# Changing a minibinder against branched-chain-amino-acid aminotransferase

The target was branched-chain-amino-acid aminotransferase: MRYSIQINKANTSKVSEIDLNSLLMGTHFTDHVFICDYQNGQWQQPRIEPLALIPTHPAAMALHYGQAIFEGMKATLGTNGTPILFRPQDNAKRLNNSADRMGMPLFPEDLFVEALKKFTALEKNWIPQAKGSALYIRPFMYADEAFIGMRAATSYKFIIMASPTKPMYAQKIKLFVEKKFIRAANGGTGEAKTAGNYAAAIRPTELAKAKGYDQVLWLDAQHFEYIQEVGTMNIFFKINGQFYTPNLTGTILSGITRMSVITLLKSKGFAVTERPITITEIIEAFDKGTLEEAFGTGTAVGIAMIKEIGNSTFTITLPNENPISVWVNDTLNAIKTQEIQDEFGWTLEV

The starting minibinder, 84 residues long, was: YREEILSLSRDMLRYLKENLDSQSAQIVIRVIQELIEDVEESDKEMVLRNAVKQLASGHERVKNEMEPGKVEEFRERIERLLRR

Predicted starting complex, target first:
Amino acid sequence: MRYSIQINKANTSKVSEIDLNSLLMGTHFTDHVFICDYQNGQWQQPRIEPLALIPTHPAAMALHYGQAIFEGMKATLGTNGTPILFRPQDNAKRLNNSADRMGMPLFPEDLFVEALKKFTALEKNWIPQAKGSALYIRPFMYADEAFIGMRAATSYKFIIMASPTKPMYAQKIKLFVEKKFIRAANGGTGEAKTAGNYAAAIRPTELAKAKGYDQVLWLDAQHFEYIQEVGTMNIFFKINGQFYTPNLTGTILSGITRMSVITLLKSKGFAVTERPITITEIIEAFDKGTLEEAFGTGTAVGIAMIKEIGNSTFTITLPNENPISVWVNDTLNAIKTQEIQDEFGWTLEV
Amino acid sequence: YREEILSLSRDMLRYLKENLDSQSAQIVIRVIQELIEDVEESDKEMVLRNAVKQLASGHERVKNEMEPGKVEEFRERIERLLRR
């Protein structure tokens, strides 16, 4: 089915008032917003409008009981100045996995992709050109019904907005191995990209930063042994010439960059194993001198290279040389900007 | 070495509690409270060295809120411990 998206352009653009190459993520927003309302059991007329405040009832259920999910993706410029999206169909599927887990309505996946294309085309001038910079795009859905009670809402709002951003990490990062707080437990919401999981991470992240680390390395909730995520990123290790990443068991978000990295590494001839990984085995690999590289993967981050993993009781240092991590990062960026051929069909020209 | 780490930690903790009330100070107070517990439970060299590193990190985070004389005092004590 084809969707008719109503487009009401802003009269003027704020893009000339800012330096796109100097912005931190989430500090400045583009001229428009995509909006689609869910009411009476169906999605209503989708529209793109000038960015404006949205009146919100204080009893909006998302503000109280947290029926709110989101996605994240980047737009870059290709060699001819054409906006490029990376695997946007996979973001559509992942949004709906989160919606299902949170008892929220599914959003039509073809509308999701069509909305992204029209929105990104309209906001093309907001895409920074500096290397590693991008337009960060935030699709999200939240329960906007005004009701105080424990049930699924009957009305929702789906929104796409964007913010230009520079690279999140300029240097290799240090990870704090968290032994008191968890990100997710079996049967929880760890596989959903839901706002409450991120709110719960705020205090542990602040404590890790105050201790001199850049991010938290999350362990499992039962034993505090099995590695889960790095902040909001998936993690990879190179040990004895092979790559390892924790398998997906419902406590780890299914990363689009994670899957891309697995494909890319295998295409280069590396073995990549998805399995349970303990912090103890990583300490042992370090002690034996077989731990070669470690990096995080995520949409906002891309590839975050790791130099240290530890806490008050131990420290693991990674070798300075990490050529495969650098190659993965450079290759993904080159595909996203069309500097090299997209052999995997990941890019979508807007 | 251990006793010097505890002495510095307790002095910094007391100063922050008595003189600062920012969100940054509240976070560093929690970090110092935790490292004191770690040092009291273990005298392993790794634990002690990591405690000193955490004191240095905490000091850096809040130094712009402190009196200049206290900034220098704590910096000197931290540097002595880092060199050992």

Every structure and every effect on binding described here was predicted by computation, and none was measured.

1. The first candidate carried R30Y, trading a flexible, positive arginine on the binder's second helix for an aromatic tyrosine. Arg30 had no assignable partners, since the starting design could not be placed reliably on the target. The result was a predicted loss, and the starting design remained the incumbent. The candidate had no settled position either, so contacts could not explain the difference.

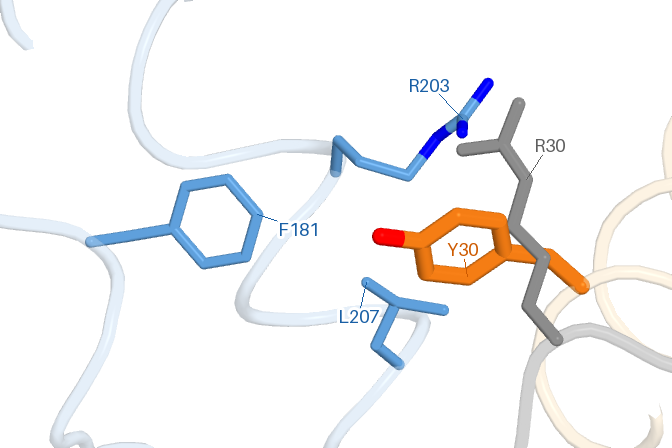
R30Y is shown with target Phe181, Arg203 and Leu207, with the old side chain in gray, the new one in orange and the target's residues in blue. Here and below, any dashes link polar atoms that lie close in one sampled model; the text counts only contacts that most of the models share.

2. Next, E34Q removed a negative charge from the binder's second helix while S57D added one to its third. Neither Glu34 nor Ser57 had dependable contacts in the incumbent. This candidate was inferior by the score and was set aside. It still lacked a well-defined binding mode, and the effects of the two changes could not be separated.

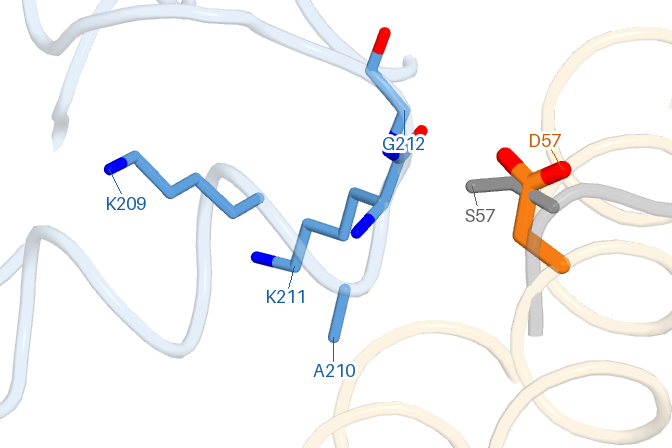
S57D is shown beside target Lys209, Ala210, Lys211 and Gly212.

3. R61Y put a tyrosine on the binder's third helix in place of Arg61, which likewise had no reliable partners. It brought a large predicted gain, and the candidate became the incumbent. The binder now took up a definite position, with Tyr61 resting against target Lys209 and Ala210. A broad ring can cover alanine's methyl group and the hydrocarbon stem of lysine, which probably suited this patch better than another positive charge did.

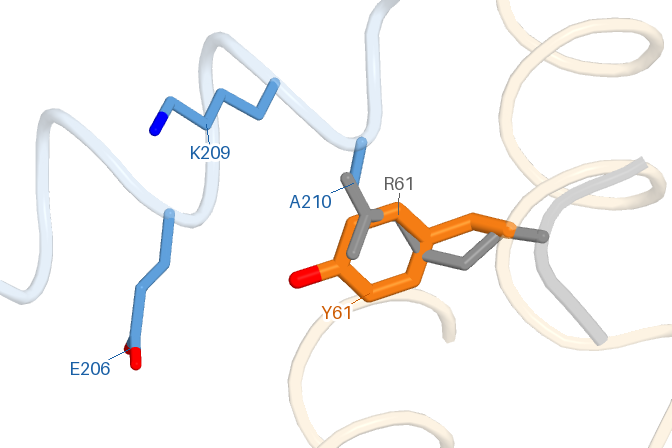
R61Y appears with target Glu206, Lys209 and Ala210.

4. Y61L exchanged that tyrosine, which lay against target Lys209 and Ala210, for leucine. A large predicted loss followed, so Tyr61 stayed. Leu61 still reached Ala210 but not Lys209, and the backbone hydrogen bond between binder Gly58 and target Ala210 disappeared, although binder Met46 gained contact with target Thr315. Hydrophobicity alone seemed insufficient here: the ring's reach and flat face probably helped seat the helix.

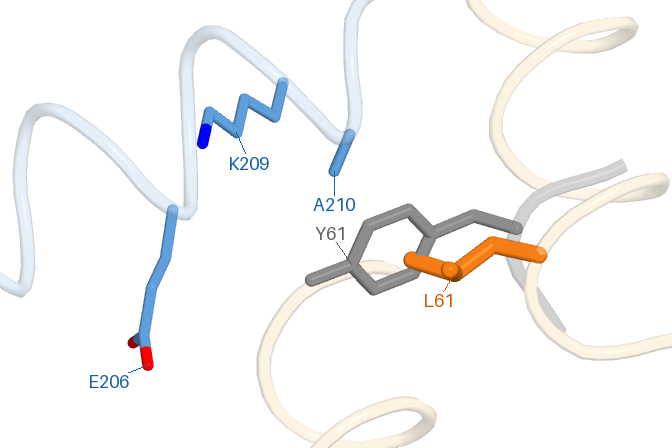
Y61L is drawn next to target Glu206, Lys209 and Ala210.

5. This candidate combined E34D with V47K. Binder Glu34 formed salt bridges with target Lys180 and Lys211, while Val47, on the third helix, only grazed target Ser312 and Thr313. The pair was far inferior by the score and was dropped. The binder could no longer be placed with confidence. The shorter aspartate may have fallen short of the lysines, or the added positive charge may have been unwelcome near a lysine-rich surface, but neither change was tested alone.

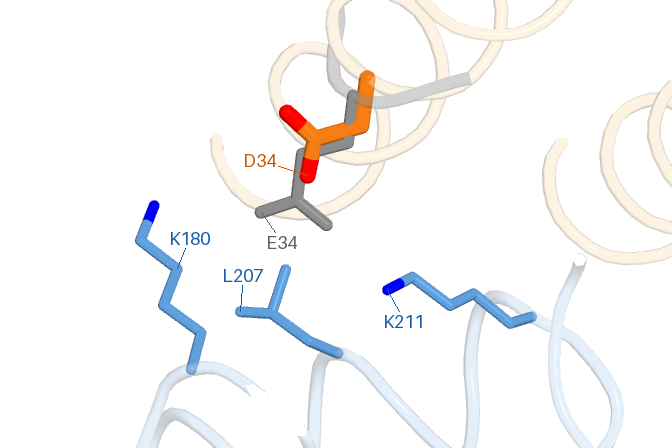
E34D is shown with target Lys180, Leu207 and Lys211.

6. M46L introduced a branched side chain on the binder's third helix, where Met46 brushed the target from Ser312 through Thr315. The outcome was a predicted loss, leaving the incumbent in place. Leu46 settled against target Phe314, while binder Ser57 lost its hydrogen bonds to the backbone of target Ala210 and Gly212. Leucine's shape may have nudged the helix into a less favorable position despite the firmer local contact.

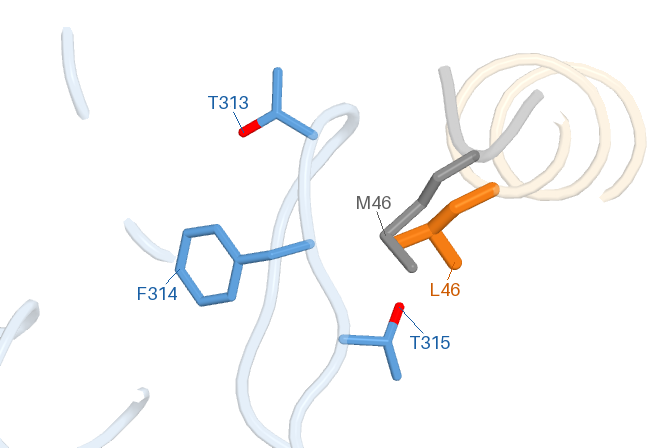
M46L appears alongside target Thr313, Phe314 and Thr315.

7. I27K and V31K placed lysines a turn apart on the binder's second helix. Ile27 had leaned on target Glu206 and Leu207, and Val31 on target Lys211. Together they produced a large predicted loss and were not kept. No dependable arrangement of the complex remained. The likely reason was that charged groups replaced a nonpolar patch facing the target's leucine and lysine, a cost that any attraction to Glu206 did not repay.

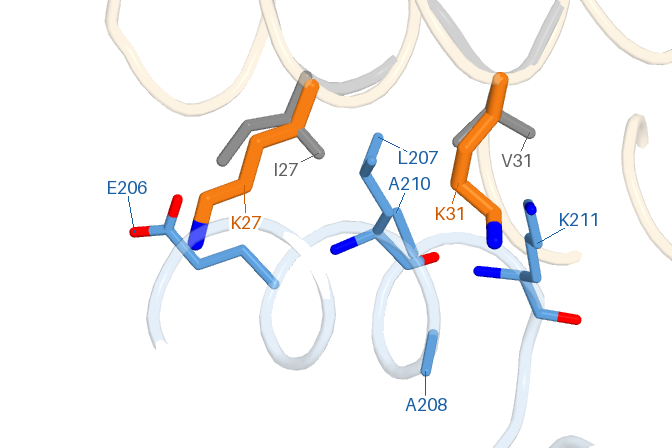
I27K and V31K are overlaid on the earlier design's pose, with target Glu206, Leu207, Ala210 and Lys211.

8. L8T and Q54T put threonines on the binder's first and third helices. Leu8 had no consistent contact with the target, whereas Gln54 lay against target Lys211. The candidate was superior by the score, and both changes were carried forward. Thr8 made no steady contact either, and Thr54 kept the packing on Lys211. Binder Asn50 gained a hydrogen bond to target Thr315, while Ser57 lost its bonds to the backbone of target Ala210 and Gly212. This exchange of contacts did not clearly explain the gain or show which change supplied it.

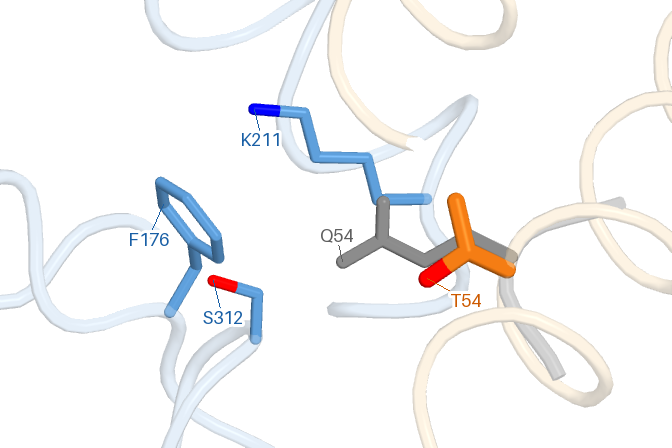
Q54T is shown with target Phe176, Lys211 and Ser312.

9. I27V and V28F made one side chain on the binder's second helix smaller and its neighbor larger. Ile27 touched target Glu206 and Leu207, while Val28 had no regular target partner. This gave a predicted loss, and the incumbent stood. Val27 kept the same partners and Phe28 found none. Binder Val31 gained contact with target Leu207, but binder Tyr61 slipped off target Lys209. Either change might have altered how the helices sat together.

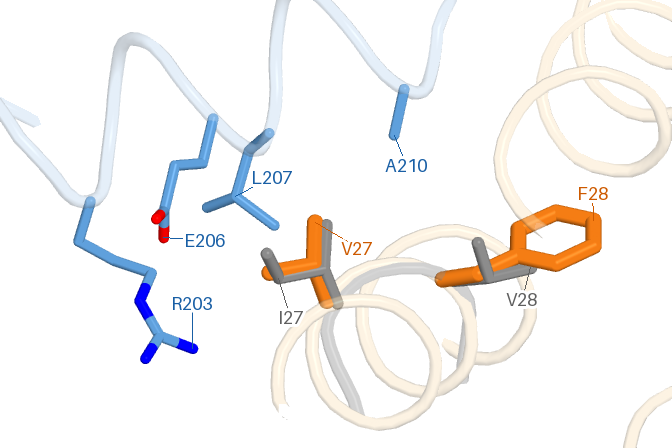
I27V and V28F are drawn with target Arg203, Glu206, Leu207 and Ala210.

10. V28S changed only binder Val28, which made no lasting contact with the target, to a small polar serine. The candidate proved far inferior by the score, so valine was retained. The prediction no longer gave the binder a definite position. Val28 may have helped hold the binder's own helices together, in which case serine would have weakened the hydrophobic packing behind the binding face.

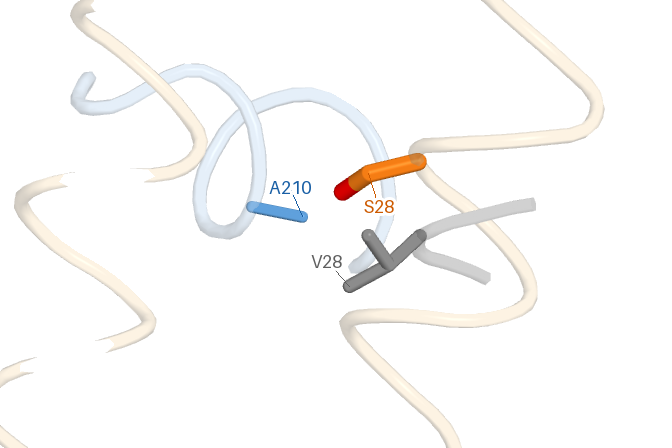
V28S is overlaid on the earlier design's pose, with target Ala210.

11. R30Y returned, now paired with M46I. In the incumbent, Arg30 lay on target Leu207, close to the like charge of target Arg203, and Met46 skimmed target Ser312 through Thr315. A predicted gain made this candidate the new incumbent. Tyr30 kept the Leu207 contact, and Ile46 fitted against target Thr313. Binder Glu34 also gained packing on target Lys180, and binder Tyr61 a hydrogen bond to target Glu206. Relief of charge repulsion and a closer fit at position 46 were both plausible causes. R30Y alone had been a loss in the first candidate, but that binder had no settled interface, so the credit could not be divided.

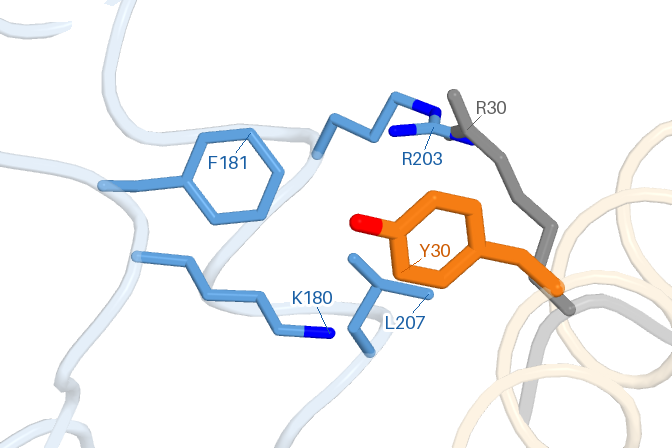
R30Y appears with target Lys180, Phe181, Arg203 and Leu207.

12. I46V and N50E both altered the binder's third helix. Ile46 rested on target Thr313, while Asn50 touched target Ser312 and hydrogen-bonded to the backbone of target Asn311. The predicted loss was large, and neither change was adopted. Val46 only grazed Ser312, and Glu50 kept its Ser312 contact without the hydrogen bond. Packing also lapsed between binder Glu34 and target Lys180, and between binder Val47 and target Thr313. Valine has less reach than isoleucine, and glutamate cannot donate a hydrogen bond as asparagine can, so either could have loosened the fit.

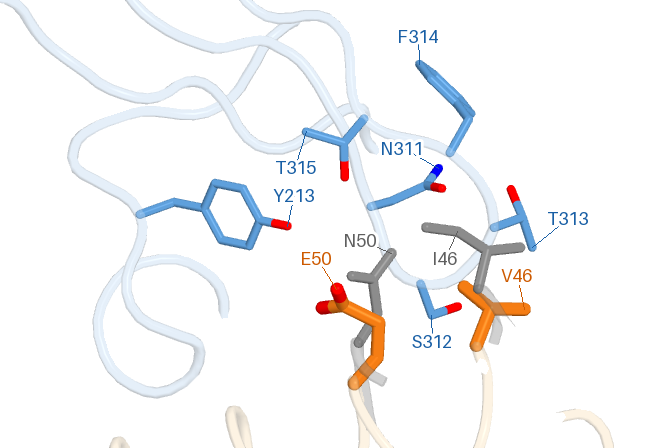
N50E and I46V are shown with target Tyr213 and Asn311 through Thr315.

13. E34K reversed the charge of binder Glu34, which packed against target Lys180 and formed salt bridges with it and with target Lys211. By the score, this candidate was far inferior to the incumbent, which stayed. Lys34 held no steady contact with the target, and binder Val47 came away from target Thr313. As a single change, it gave good evidence that the target's lysines favored an acidic partner and probably repelled a basic one.

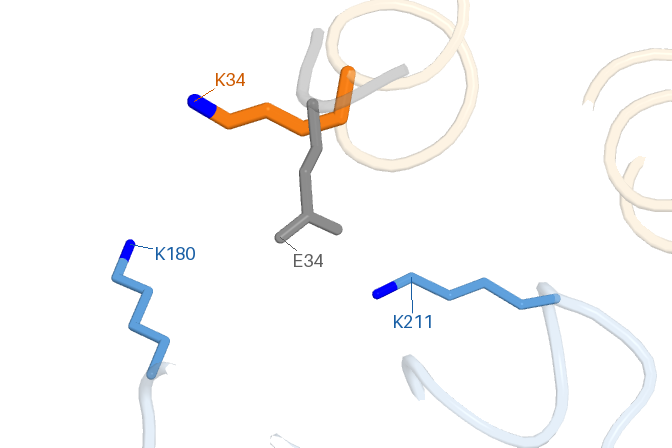
E34K is drawn with target Lys180 and Lys211.

14. E34Q and V47A neutralized the binder's partner for target Lys180 and Lys211 and trimmed the valine that lay on target Thr313. The result was a predicted loss, and both were discarded. Gln34 made only glancing contact with Lys180, as did Ala47 with target Ser312. Binder Tyr30 picked up a hydrogen bond to Lys180, while binder Ile46 lost its hold on Thr313. The missing salt bridges and thinner packing probably both mattered. The milder loss than with E34K was consistent with a neutral residue being less disruptive than a positive one.

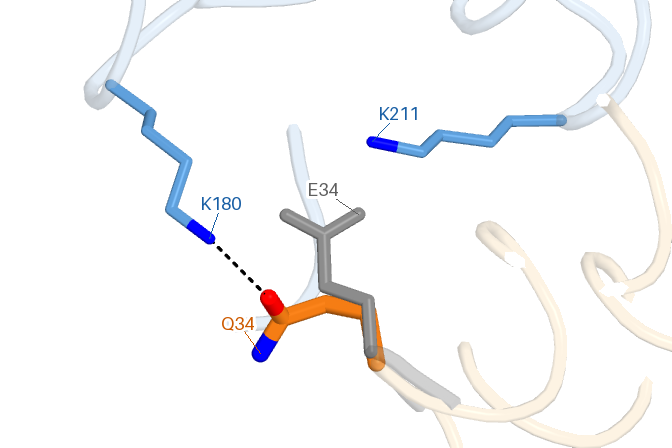
E34Q is shown beside target Lys180 and Lys211.

15. T54Q restored the original glutamine where binder Thr54 sat against target Lys211. The candidate was about level with the incumbent, which kept its threonine. Gln54 packed on the same lysine, and binder Ser57 regained its hydrogen bonds to the backbone of target Ala210 and Gly212. Those bonds therefore seemed to offer little net benefit. The tie also hinted that L8T had contributed to the eighth candidate's gain, although it was never tested alone and the surrounding design had since changed.

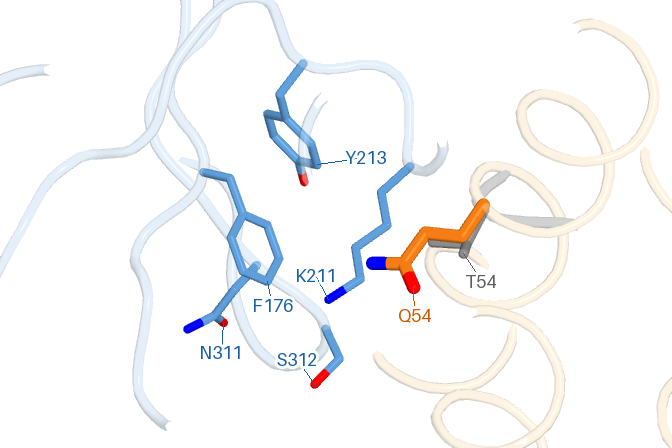
T54Q appears with target Phe176, Lys211, Tyr213, Asn311 and Ser312.

16. E34F and Y61I put nonpolar side chains on the binder's second and third helices. Glu34 had bridged target Lys180 and Lys211, while Tyr61 had covered target Lys209 and Ala210 and hydrogen-bonded to target Glu206. A large predicted loss left the incumbent unchanged. The binder had no reliable placement afterward. Phenylalanine cannot form salt bridges, and isoleucine lacks tyrosine's ring and hydroxyl, so both probably contributed, in line with the earlier single changes at these positions.

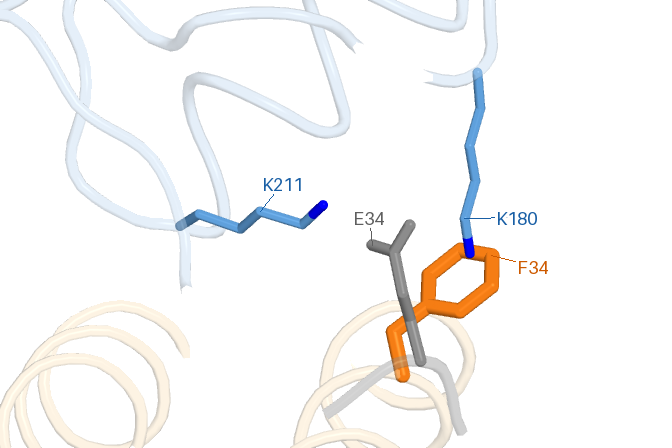
E34F is shown with target Lys180 and Lys211.

The best design overall was the eleventh candidate, which carried L8T, R30Y, M46I, Q54T and R61Y. It was far superior to the start by the score and had a confidently predicted interface.

Its sequence was: YREEILSTSRDMLRYLKENLDSQSAQIVIYVIQELIEDVEESDKEIVLRNAVKTLASGHEYVKNEMEPGKVEEFRERIERLLRR

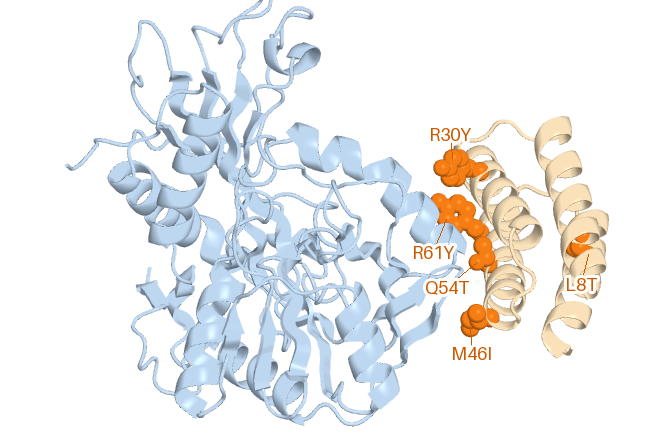
The whole final complex is shown with the target in pale blue, the binder in pale orange and the side chains that differ from the start as orange spheres.

Against this target, the predictions favored an aromatic residue and an acid on neighboring helices. Binder Tyr61 covered target Lys209 and Ala210 and offered a hydrogen bond to Glu206, while binder Glu34 paired with target Lys180 and Lys211. Around them, the binder's Ile27, Tyr30 and Val31 supplied nonpolar surface for target Leu207, and its Val31, Thr54 and Ser57 lined target Lys211, with glutamine serving about as well at position 54. Binder Gly58, never varied, made a backbone hydrogen bond with target Ala210.

Along the target's Asn311 to Thr313 stretch, the favored design used branched hydrophobic side chains, Ile46 and Val47, for packing, and polar ones, Asn50 and the untested Asp38, for hydrogen bonds.

The predictions argued most directly against a positive charge at binder position 34, arginine or leucine at 61, leucine at 46, and serine at 28, even though that last position had no steady target contact. With less certainty, because the changes came in pairs, they also disfavored lysines at 27, 31 and 47, smaller side chains at 46 and 47, and an acid at 50.